# Interface mutations in a nanobody designed against a Rhodococcus diguanylate cyclase domain-containing protein

The starting design is a 126-residue nanobody (VHH) that uses all three CDR loops to meet its target, a diguanylate cyclase domain-containing protein from Rhodococcus. All structures and binding effects described here, however plausible, are computed and have not been measured.

Target sequence: MSSRPGVGDALVFLIVCPDTASVEEAITLATRITELQIGADSAGHELRFTASVGVAVAGPEETRETLIRRADAAMYHAKATGRGYAVAP

Starting nanobody: EVQLLESGGGLVQAGDSLRLSCAASGRTFIIVNAGWFRQAPGKEREFVAAIRLFRGNTYYADSVKGRFTISRDNAKNTVYLQMNSLKPEDTAIYYCAASNFYSRSQIYSADFYDYWGQGTQVTVSS

Co-folded model of the target and the binder:
Amino acid sequence: MSSRPGVGDALVFLIVCPDTASVEEAITLATRITELQIGADSAGHELRFTASVGVAVAGPEETRETLIRRADAAMYHAKATGRGYAVAP
Amino acid sequence: EVQLLESGGGLVQAGDSLRLSCAASGRTFIIVNAGWFRQAPGKEREFVAAIRLFRGNTYYADSVKGRFTISRDNAKNTVYLQMNSLKPEDTAIYYCAASNFYSRSQIYSADFYDYWGQGTQVTVSS
Repeated sequence: MSSRPGVGDALVFLIVCPDTASVEEAITLATRITELQIGADSAGHELRFTASVGVAVAGPEETRETLIRRADAAMYHAKATGRGYAVAP
Repeated sequence: EVQLLESGGGLVQAGDSLRLSCAASGRTFIIVNAGWFRQAPGKEREFVAAIRLFRGNTYYADSVKGRFTISRDNAKNTVYLQMNSLKPEDTAIYYCAASNFYSRSQIYSADFYDYWGQGTQVTVSS
């Protein structure tokens, strides 16, 4: 799944991991995405936005559909509580 | 699920040092922040220290800066609180806490943490 940058103040991203070996890399990416808040338009005005990220790590034989759904739920929880990212339990 | 277990508390004299440990078990890979809180009799639970487990940034309450150090051992899924120059005012039950959420500004609040240990008593006598 991909996400599109929105016009305005909120973006959403999902990161899914096939196993625990990639968790540190995924957390690093999620952190950088949630700290991203700076850009500029063509006139040099600062462009600010917030991002909410859900991260999920696949369980044994988990389907792609359930994995994505868990990442999505984590993302929405992070967004709803004003937190930058969450790792799905 | 994640379980946290504190150890290392005890009775010491003012000026002594103690090191607390917080061992995590279960789905530990979901934990991205850890911290220590304490509660003295008759007082509200208060923030002591926190660490971002993957970035390593550390945060301290003003009352413990320069005396306490939080650290981690990722291989052992364990977080430590080194407490030096202990004072009677440090007497409290110390709780380990952890979160599967990231926030730029909320790391100091107990409400940010969803996983808690049972606590370990630290008593500092004069």

Numbering is sequential along each chain and follows no antibody scheme. In CDR1, Phe29 rests against target Thr20, Val23 and Val57, Ile30 against target Val87 and Pro89, and Val32 against target Ile27 and Tyr85. Binder Arg27 lies near the like-charged target Arg70. In CDR2, Phe54 covers target Glu24 and Ile27, while Arg55 lies along target Thr31 and forms a salt bridge with target Glu35.

CDR3 runs beside a target strand, with backbone hydrogen bonds from Asn100 to target Val87 and from Tyr102 to target Gly84 and Tyr85. Tyr102 also hydrogen-bonds to target Glu35. Phe101 sits among target His77, Ala78, Arg83 and Ala86, and binder Asp111, Phe112 and Asp114 gather around that same arginine.

Every mutation is in the nanobody. Each variant is built on, and compared with, the best design so far, called the template.

## 1. Phe29→Tyr + Ile30→Tyr

Per the model, Phe29→Tyr + Ile30→Tyr probably enhances recognition of the target. Tyr29 stays against target Thr20 and Val57 but leaves Val23, while Tyr30 takes over the contacts with target Val87 and Pro89. Binder Gln106 gains a hydrogen bond to the backbone of target Thr81. A broad ring may cover the valine and proline better than isoleucine does, although neither mutation can be credited alone. This variant becomes the template.

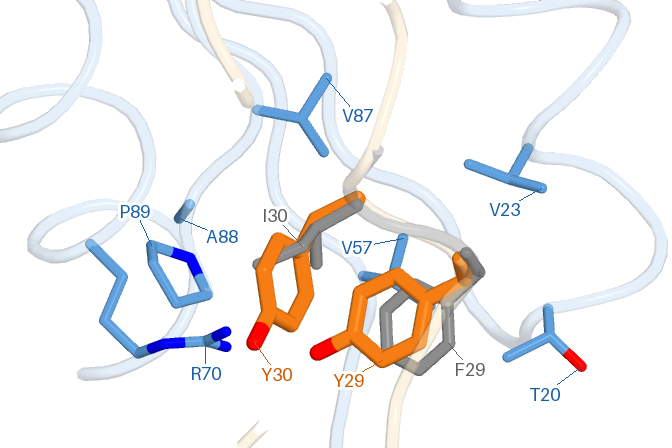
Phe29→Tyr + Ile30→Tyr near target Thr20, Val57, Val87 and Pro89, with old side chains in gray, new ones in orange and target residues in blue. These views use one predicted model apiece and draw its polar contacts as dashes; only those that persist from model to model count as bonds in the text.

## 2. Arg104→Asn

Here Arg104→Asn sharply lowers predicted binding. In CDR3, Arg104 only grazes target Thr34, Glu35 and Gln37, and the shorter, neutral asparagine makes no lasting contact. Binder Tyr102 also stops resting against target Glu35, and Gln106 loses a hydrogen bond to target Arg83. A positive charge near the glutamate may help position the loop. The template is kept.

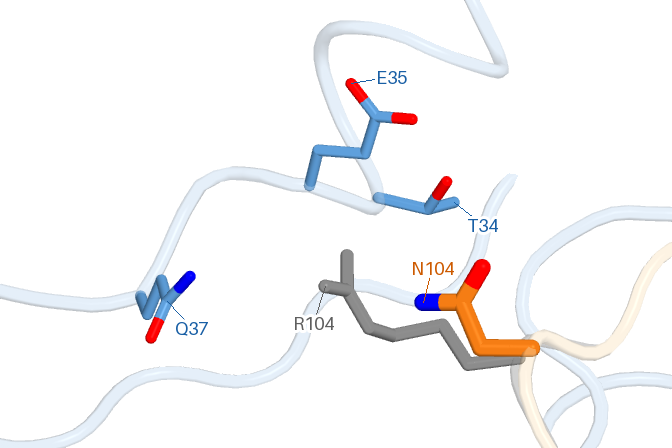
Arg104→Asn beside target Thr34, Glu35 and Gln37.

## 3. Tyr30→Met

The modeled complex suggests that Tyr30→Met greatly loosens binding relative to the template. Tyr30 lies over target Val87 and Pro89, whereas with methionine the nanobody cannot be placed reliably. A flexible chain, though hydrophobic, may be a poor substitute for a flat ring on this surface. Tyr30 stays.

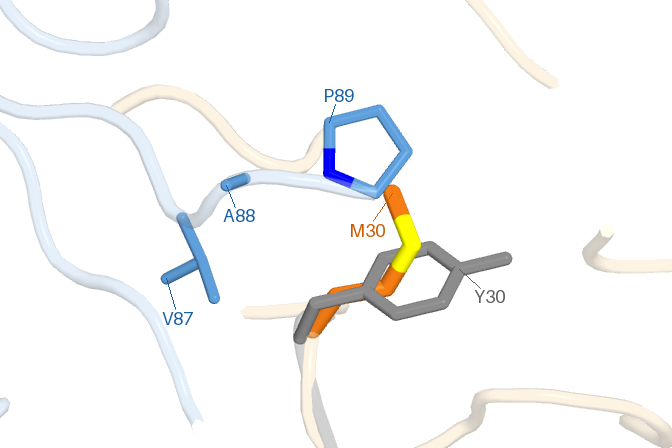
Tyr30→Met with target Val87, Ala88 and Pro89.

## 4. Arg27→Tyr

With Arg27→Tyr, predicted affinity falls far below that of the template. Arg27 makes only glancing contact with target Pro89, yet the tyrosine variant has no dependable binding orientation. Removing a positive charge near target Arg70 might seem helpful, and the contacts do not explain the loss. The mutation is dropped.

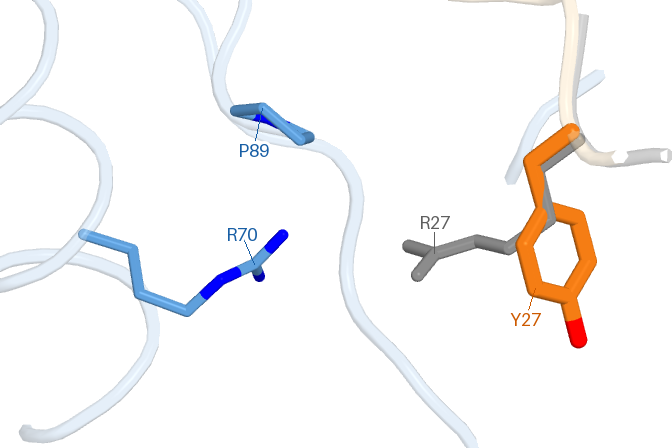
Arg27→Tyr near target Arg70 and Pro89.

## 5. Tyr29→Lys + Asp114→Gly

The Tyr29→Lys + Asp114→Gly variant is expected to bind the target much worse. In the template, Tyr29 leans on target Thr20 and Val57 and Asp114 just brushes target Arg83; the variant's placement is uncertain. Lysine brings charge to a largely nonpolar patch, while glycine removes an acid near the arginine and may make CDR3 more flexible. Either could be responsible, and neither is kept.

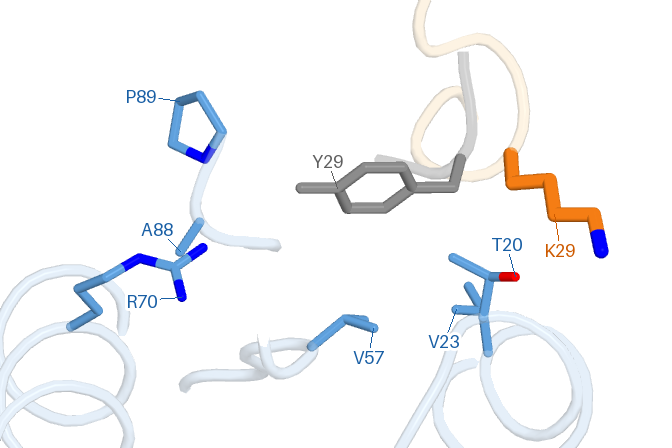
Tyr29→Lys among target Thr20, Val23 and Val57.

## 6. Arg27→Met + Tyr102→Trp

Per the model, Arg27→Met + Tyr102→Trp probably impairs recognition severely. Met27 gives up the faint contact with target Pro89. Trp102 keeps its packing and backbone bond with target Tyr85, but loses tyrosine's hydrogen bonds to target Glu35 and Gly84. Binder Tyr29 regains target Val23, while Phe101 slips from target Ala78, and Ser103 and Gln106 lose contacts with target Arg83. The larger ring, lacking a hydroxyl, may unseat CDR3, though Met27 could contribute. The template stands.

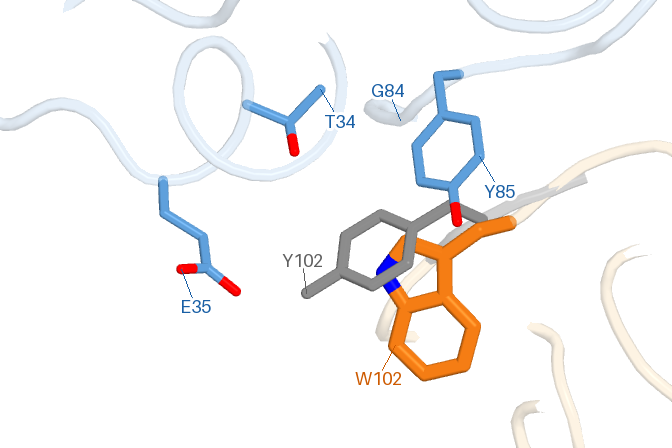
Tyr102→Trp with target Thr34, Glu35, Gly84 and Tyr85.

## 7. Asp111→Tyr + Phe112→Asn

Here Asp111→Tyr + Phe112→Asn lowers computed binding. The Asp111 backbone hydrogen-bonds to target Arg83 and the Phe112 ring lies against it, but neither replacement holds on to the target. Binder Phe101 also loses target Ala78, and Tyr102 loses its packing with target Glu35 and its backbone bond to Gly84. The original pair plausibly cradles the arginine and steadies the loop, and both residues are retained.

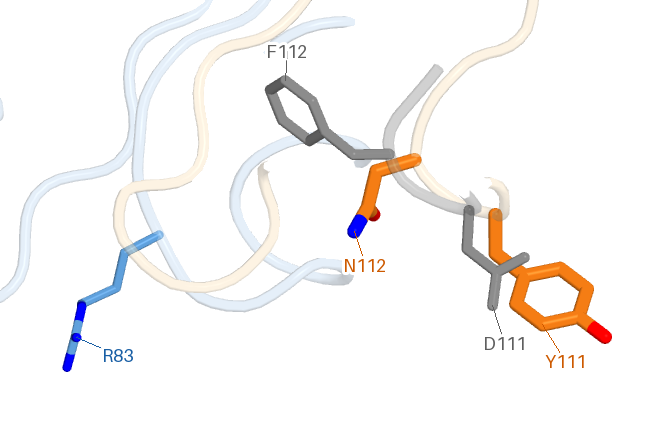
Asp111→Tyr + Phe112→Asn around target Arg83.

## 8. Tyr102→Gln

The modeled complex suggests that Tyr102→Gln loosens binding. Glutamine preserves the contacts with target Tyr85, but not those with target Glu35 or the backbone bond to Gly84. Binder Phe101 draws away from target Ala78 and Arg83, and Ser103 also leaves Arg83. Since tryptophan loses the same Glu35 and Gly84 bonds, the site appears to suit tyrosine's particular combination of ring and distant hydroxyl. Tyr102 remains.

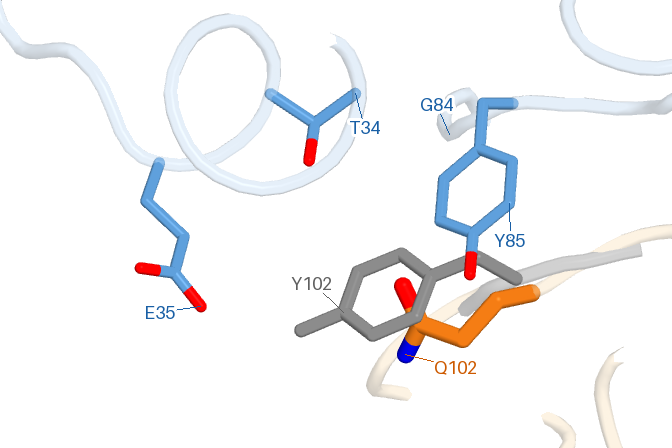
Tyr102→Gln with target Thr34, Glu35, Gly84 and Tyr85.

## 9. Val32→Leu

With Val32→Leu, predicted affinity improves over the template. Leucine keeps valine's contacts with target Ile27 and Tyr85 and also reaches Val87, probably filling the hydrophobic space between helix and strand more completely. The gain comes even though binder Arg55 loses its packing with target Thr31 and its salt bridge to Glu35. Leu32 is carried forward.

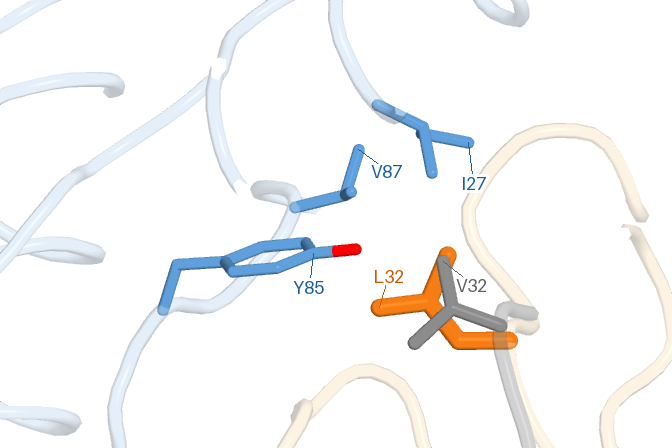
Val32→Leu among target Ile27, Tyr85 and Val87.

## 10. Tyr30→Val + Phe54→Leu

The Tyr30→Val + Phe54→Leu variant is expected to bind far worse. In the template, Tyr30 spans target Val87, Ala88 and Pro89, and Phe54 covers target Glu24 and Ile27. With smaller aliphatic residues at both sites, no trustworthy arrangement of the complex emerges. This agrees with the methionine result at position 30, but leaves the share due to Leu54 unknown. Both rings stay.

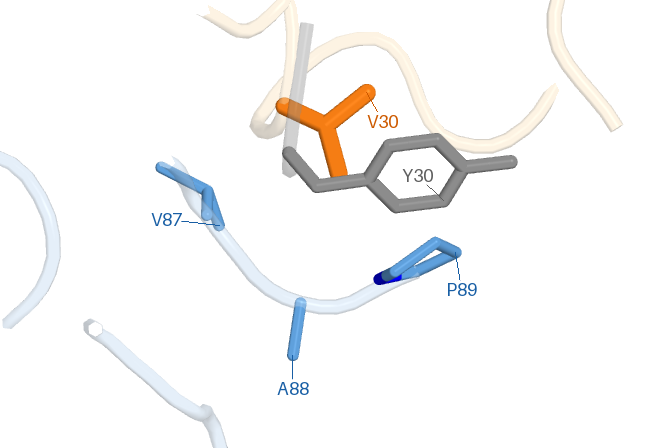
Tyr30→Val beside target Val87, Ala88 and Pro89.

## 11. Ser109→Ala

Per the model, Ser109→Ala probably leaves recognition of the target intact. Neither residue at this CDR3 position makes persistent contact with the target, so the serine hydroxyl seems dispensable. With no clear gain, the template keeps Ser109.

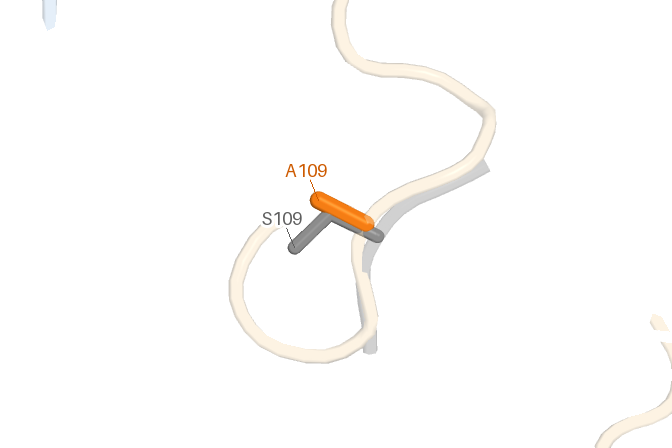
Ser109→Ala, with no target residue near enough to be drawn.

## 12. Arg55→Gly

Here Arg55→Gly lowers predicted binding. In this template Arg55 only skims target Thr31; glycine loses that contact, while binder Tyr102 moves against the threonine. These small changes do not readily account for the decline. Arg55 is retained.

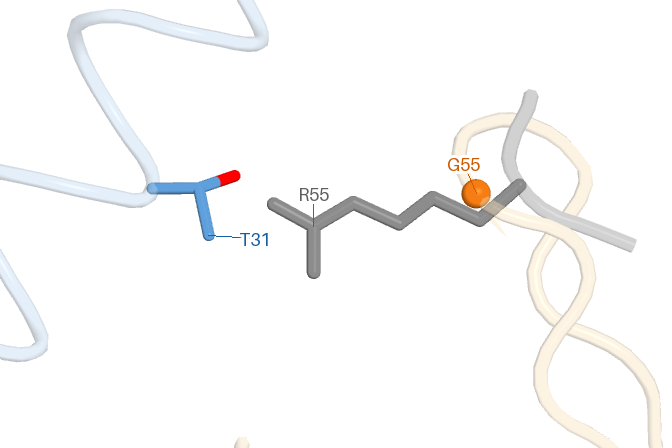
Arg55→Gly near target Thr31.

## 13. Phe101→Ala + Arg104→Asn

The modeled complex suggests that Phe101→Ala + Arg104→Asn loosens binding. Alanine still touches target Arg83 and Ala86 but cannot reach His77 or Ala78. Arg104 forms a salt bridge with target Glu35 in this template, and asparagine reduces that to a marginal contact. Binder Tyr102 gains target Thr31, and Gln106 no longer lies against target Arg83. Both the partly emptied pocket and the lost charge may matter, and Asn104 alone was already unfavorable. The template is unchanged.

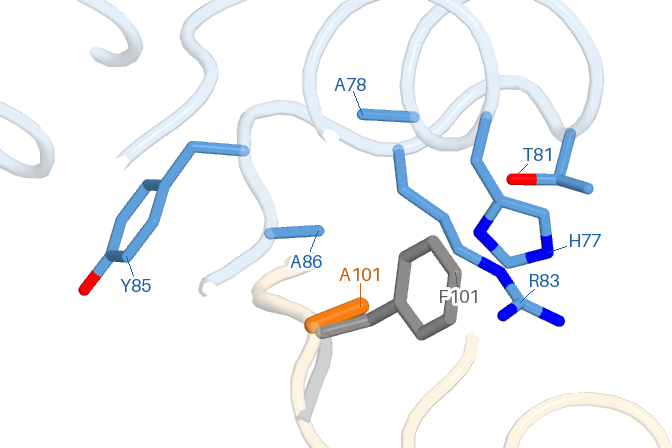
Phe101→Ala among target His77, Ala78, Arg83 and Ala86.

## 14. Phe101→Leu + Ser103→Ala

With Phe101→Leu + Ser103→Ala, computed affinity diminishes. Leucine keeps target His77, Ala78 and Ala86 but trades Arg83 for Thr81, and Ala103 retains only a trace of serine's contact with Arg83. Binder Asp114 gains a hydrogen bond to target His77, but Tyr102 loses its bond to target Gly84, and Gln106 its bonds to target Gly82 and Arg83. A weaker hold on this target loop is a likely cause, though the mutations cannot be separated. Neither is adopted.

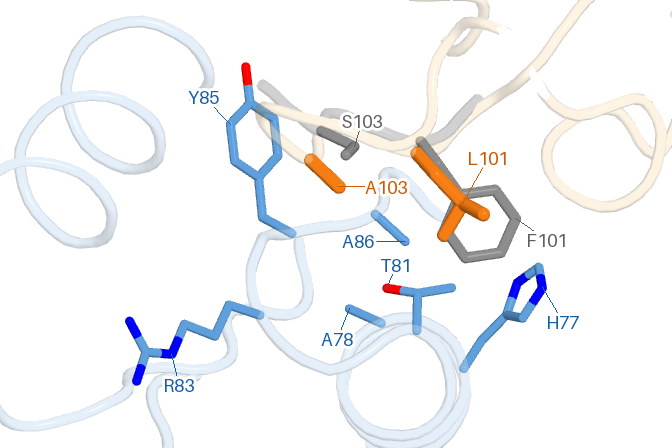
Phe101→Leu + Ser103→Ala with target His77, Ala78, Thr81, Arg83 and Ala86.

## 15. Arg27→Pro + Ser105→Thr

The Arg27→Pro + Ser105→Thr variant is expected to bind the target better. Pro27 gives up the light contact with target Pro89, and position 105 stays clear of the target with either residue. Binder Tyr102 gains packing against target Thr31. Proline may stiffen CDR1, or threonine may adjust CDR3, but the contacts settle neither possibility. Charge removal alone is an unlikely explanation, given the Tyr27 and Met27 variants. Both mutations enter the template.

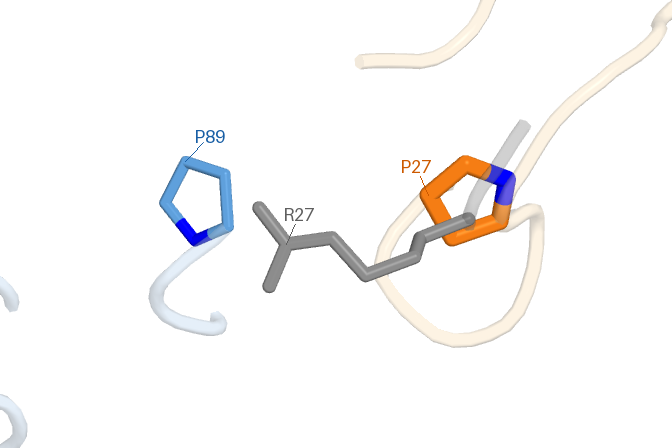
Arg27→Pro near target Pro89.

## 16. Arg55→Gly

Per the model, Arg55→Gly on the updated template probably leaves recognition intact. The slight contact with target Thr31 again disappears, and binder Arg104 now settles against target Glu35. The contrast with variant 12 suggests that the value of Arg55 depends on the surrounding sequence. The template keeps the arginine.

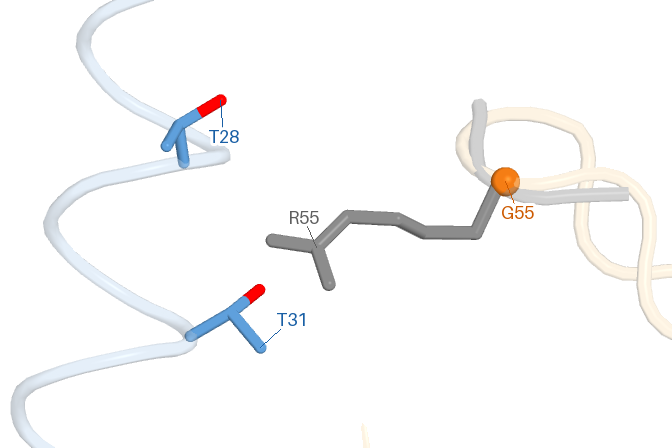
Arg55→Gly near target Thr28 and Thr31.

## Final design and target preferences

The best design is variant 15, carrying Phe29→Tyr + Ile30→Tyr + Val32→Leu + Arg27→Pro + Ser105→Thr. It is predicted to bind far better than the starting nanobody, and its interface is modeled with confidence.

Final nanobody: EVQLLESGGGLVQAGDSLRLSCAASGPTYYILNAGWFRQAPGKEREFVAAIRLFRGNTYYADSVKGRFTISRDNAKNTVYLQMNSLKPEDTAIYYCAASNFYSRTQIYSADFYDYWGQGTQVTVSS

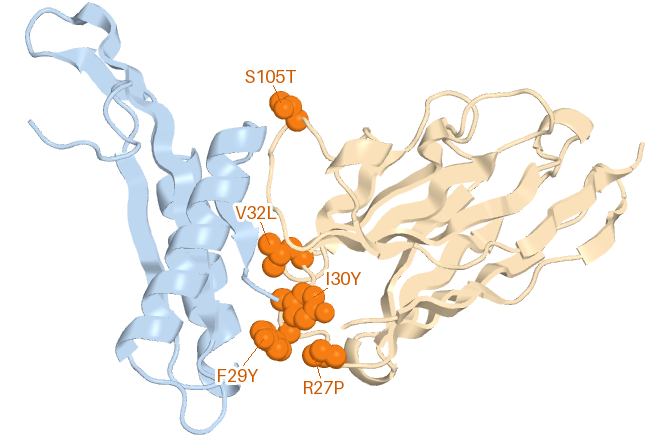
The final complex, with the target in pale blue, the nanobody in pale orange and side chains that differ from the start as orange spheres.

The predictions favor broad, hydrophobic coverage from CDR1 and CDR2: Tyr29 on target Thr20 and Val57, Tyr30 on target Val87 and Pro89, and Phe54 on target Glu24 and Ile27. At position 32 they prefer leucine to valine for the space among target Ile27, Tyr85 and Val87.

In CDR3, they favor backbone pairing with target Gly84, Tyr85 and Val87, supported by Phe101 in the pocket beside target His77 and by Tyr102, whose hydroxyl can reach target Glu35. An arginine at 104, near that glutamate, is also preferred. Target Arg83 remains enclosed by binder Phe101, Ser103, Gln106, Asp111 and Phe112. Pro27 and Thr105 are supported only as a pair, and position 109 tolerates alanine.

The computed results argue against methionine at 30, tyrosine at 27, glutamine at 102 and asparagine at 104. With less certainty, because these mutations came in pairs, they also discourage lysine at 29, tryptophan at 102, smaller side chains at 54 or 101, and changes that strip contacts from target Arg83.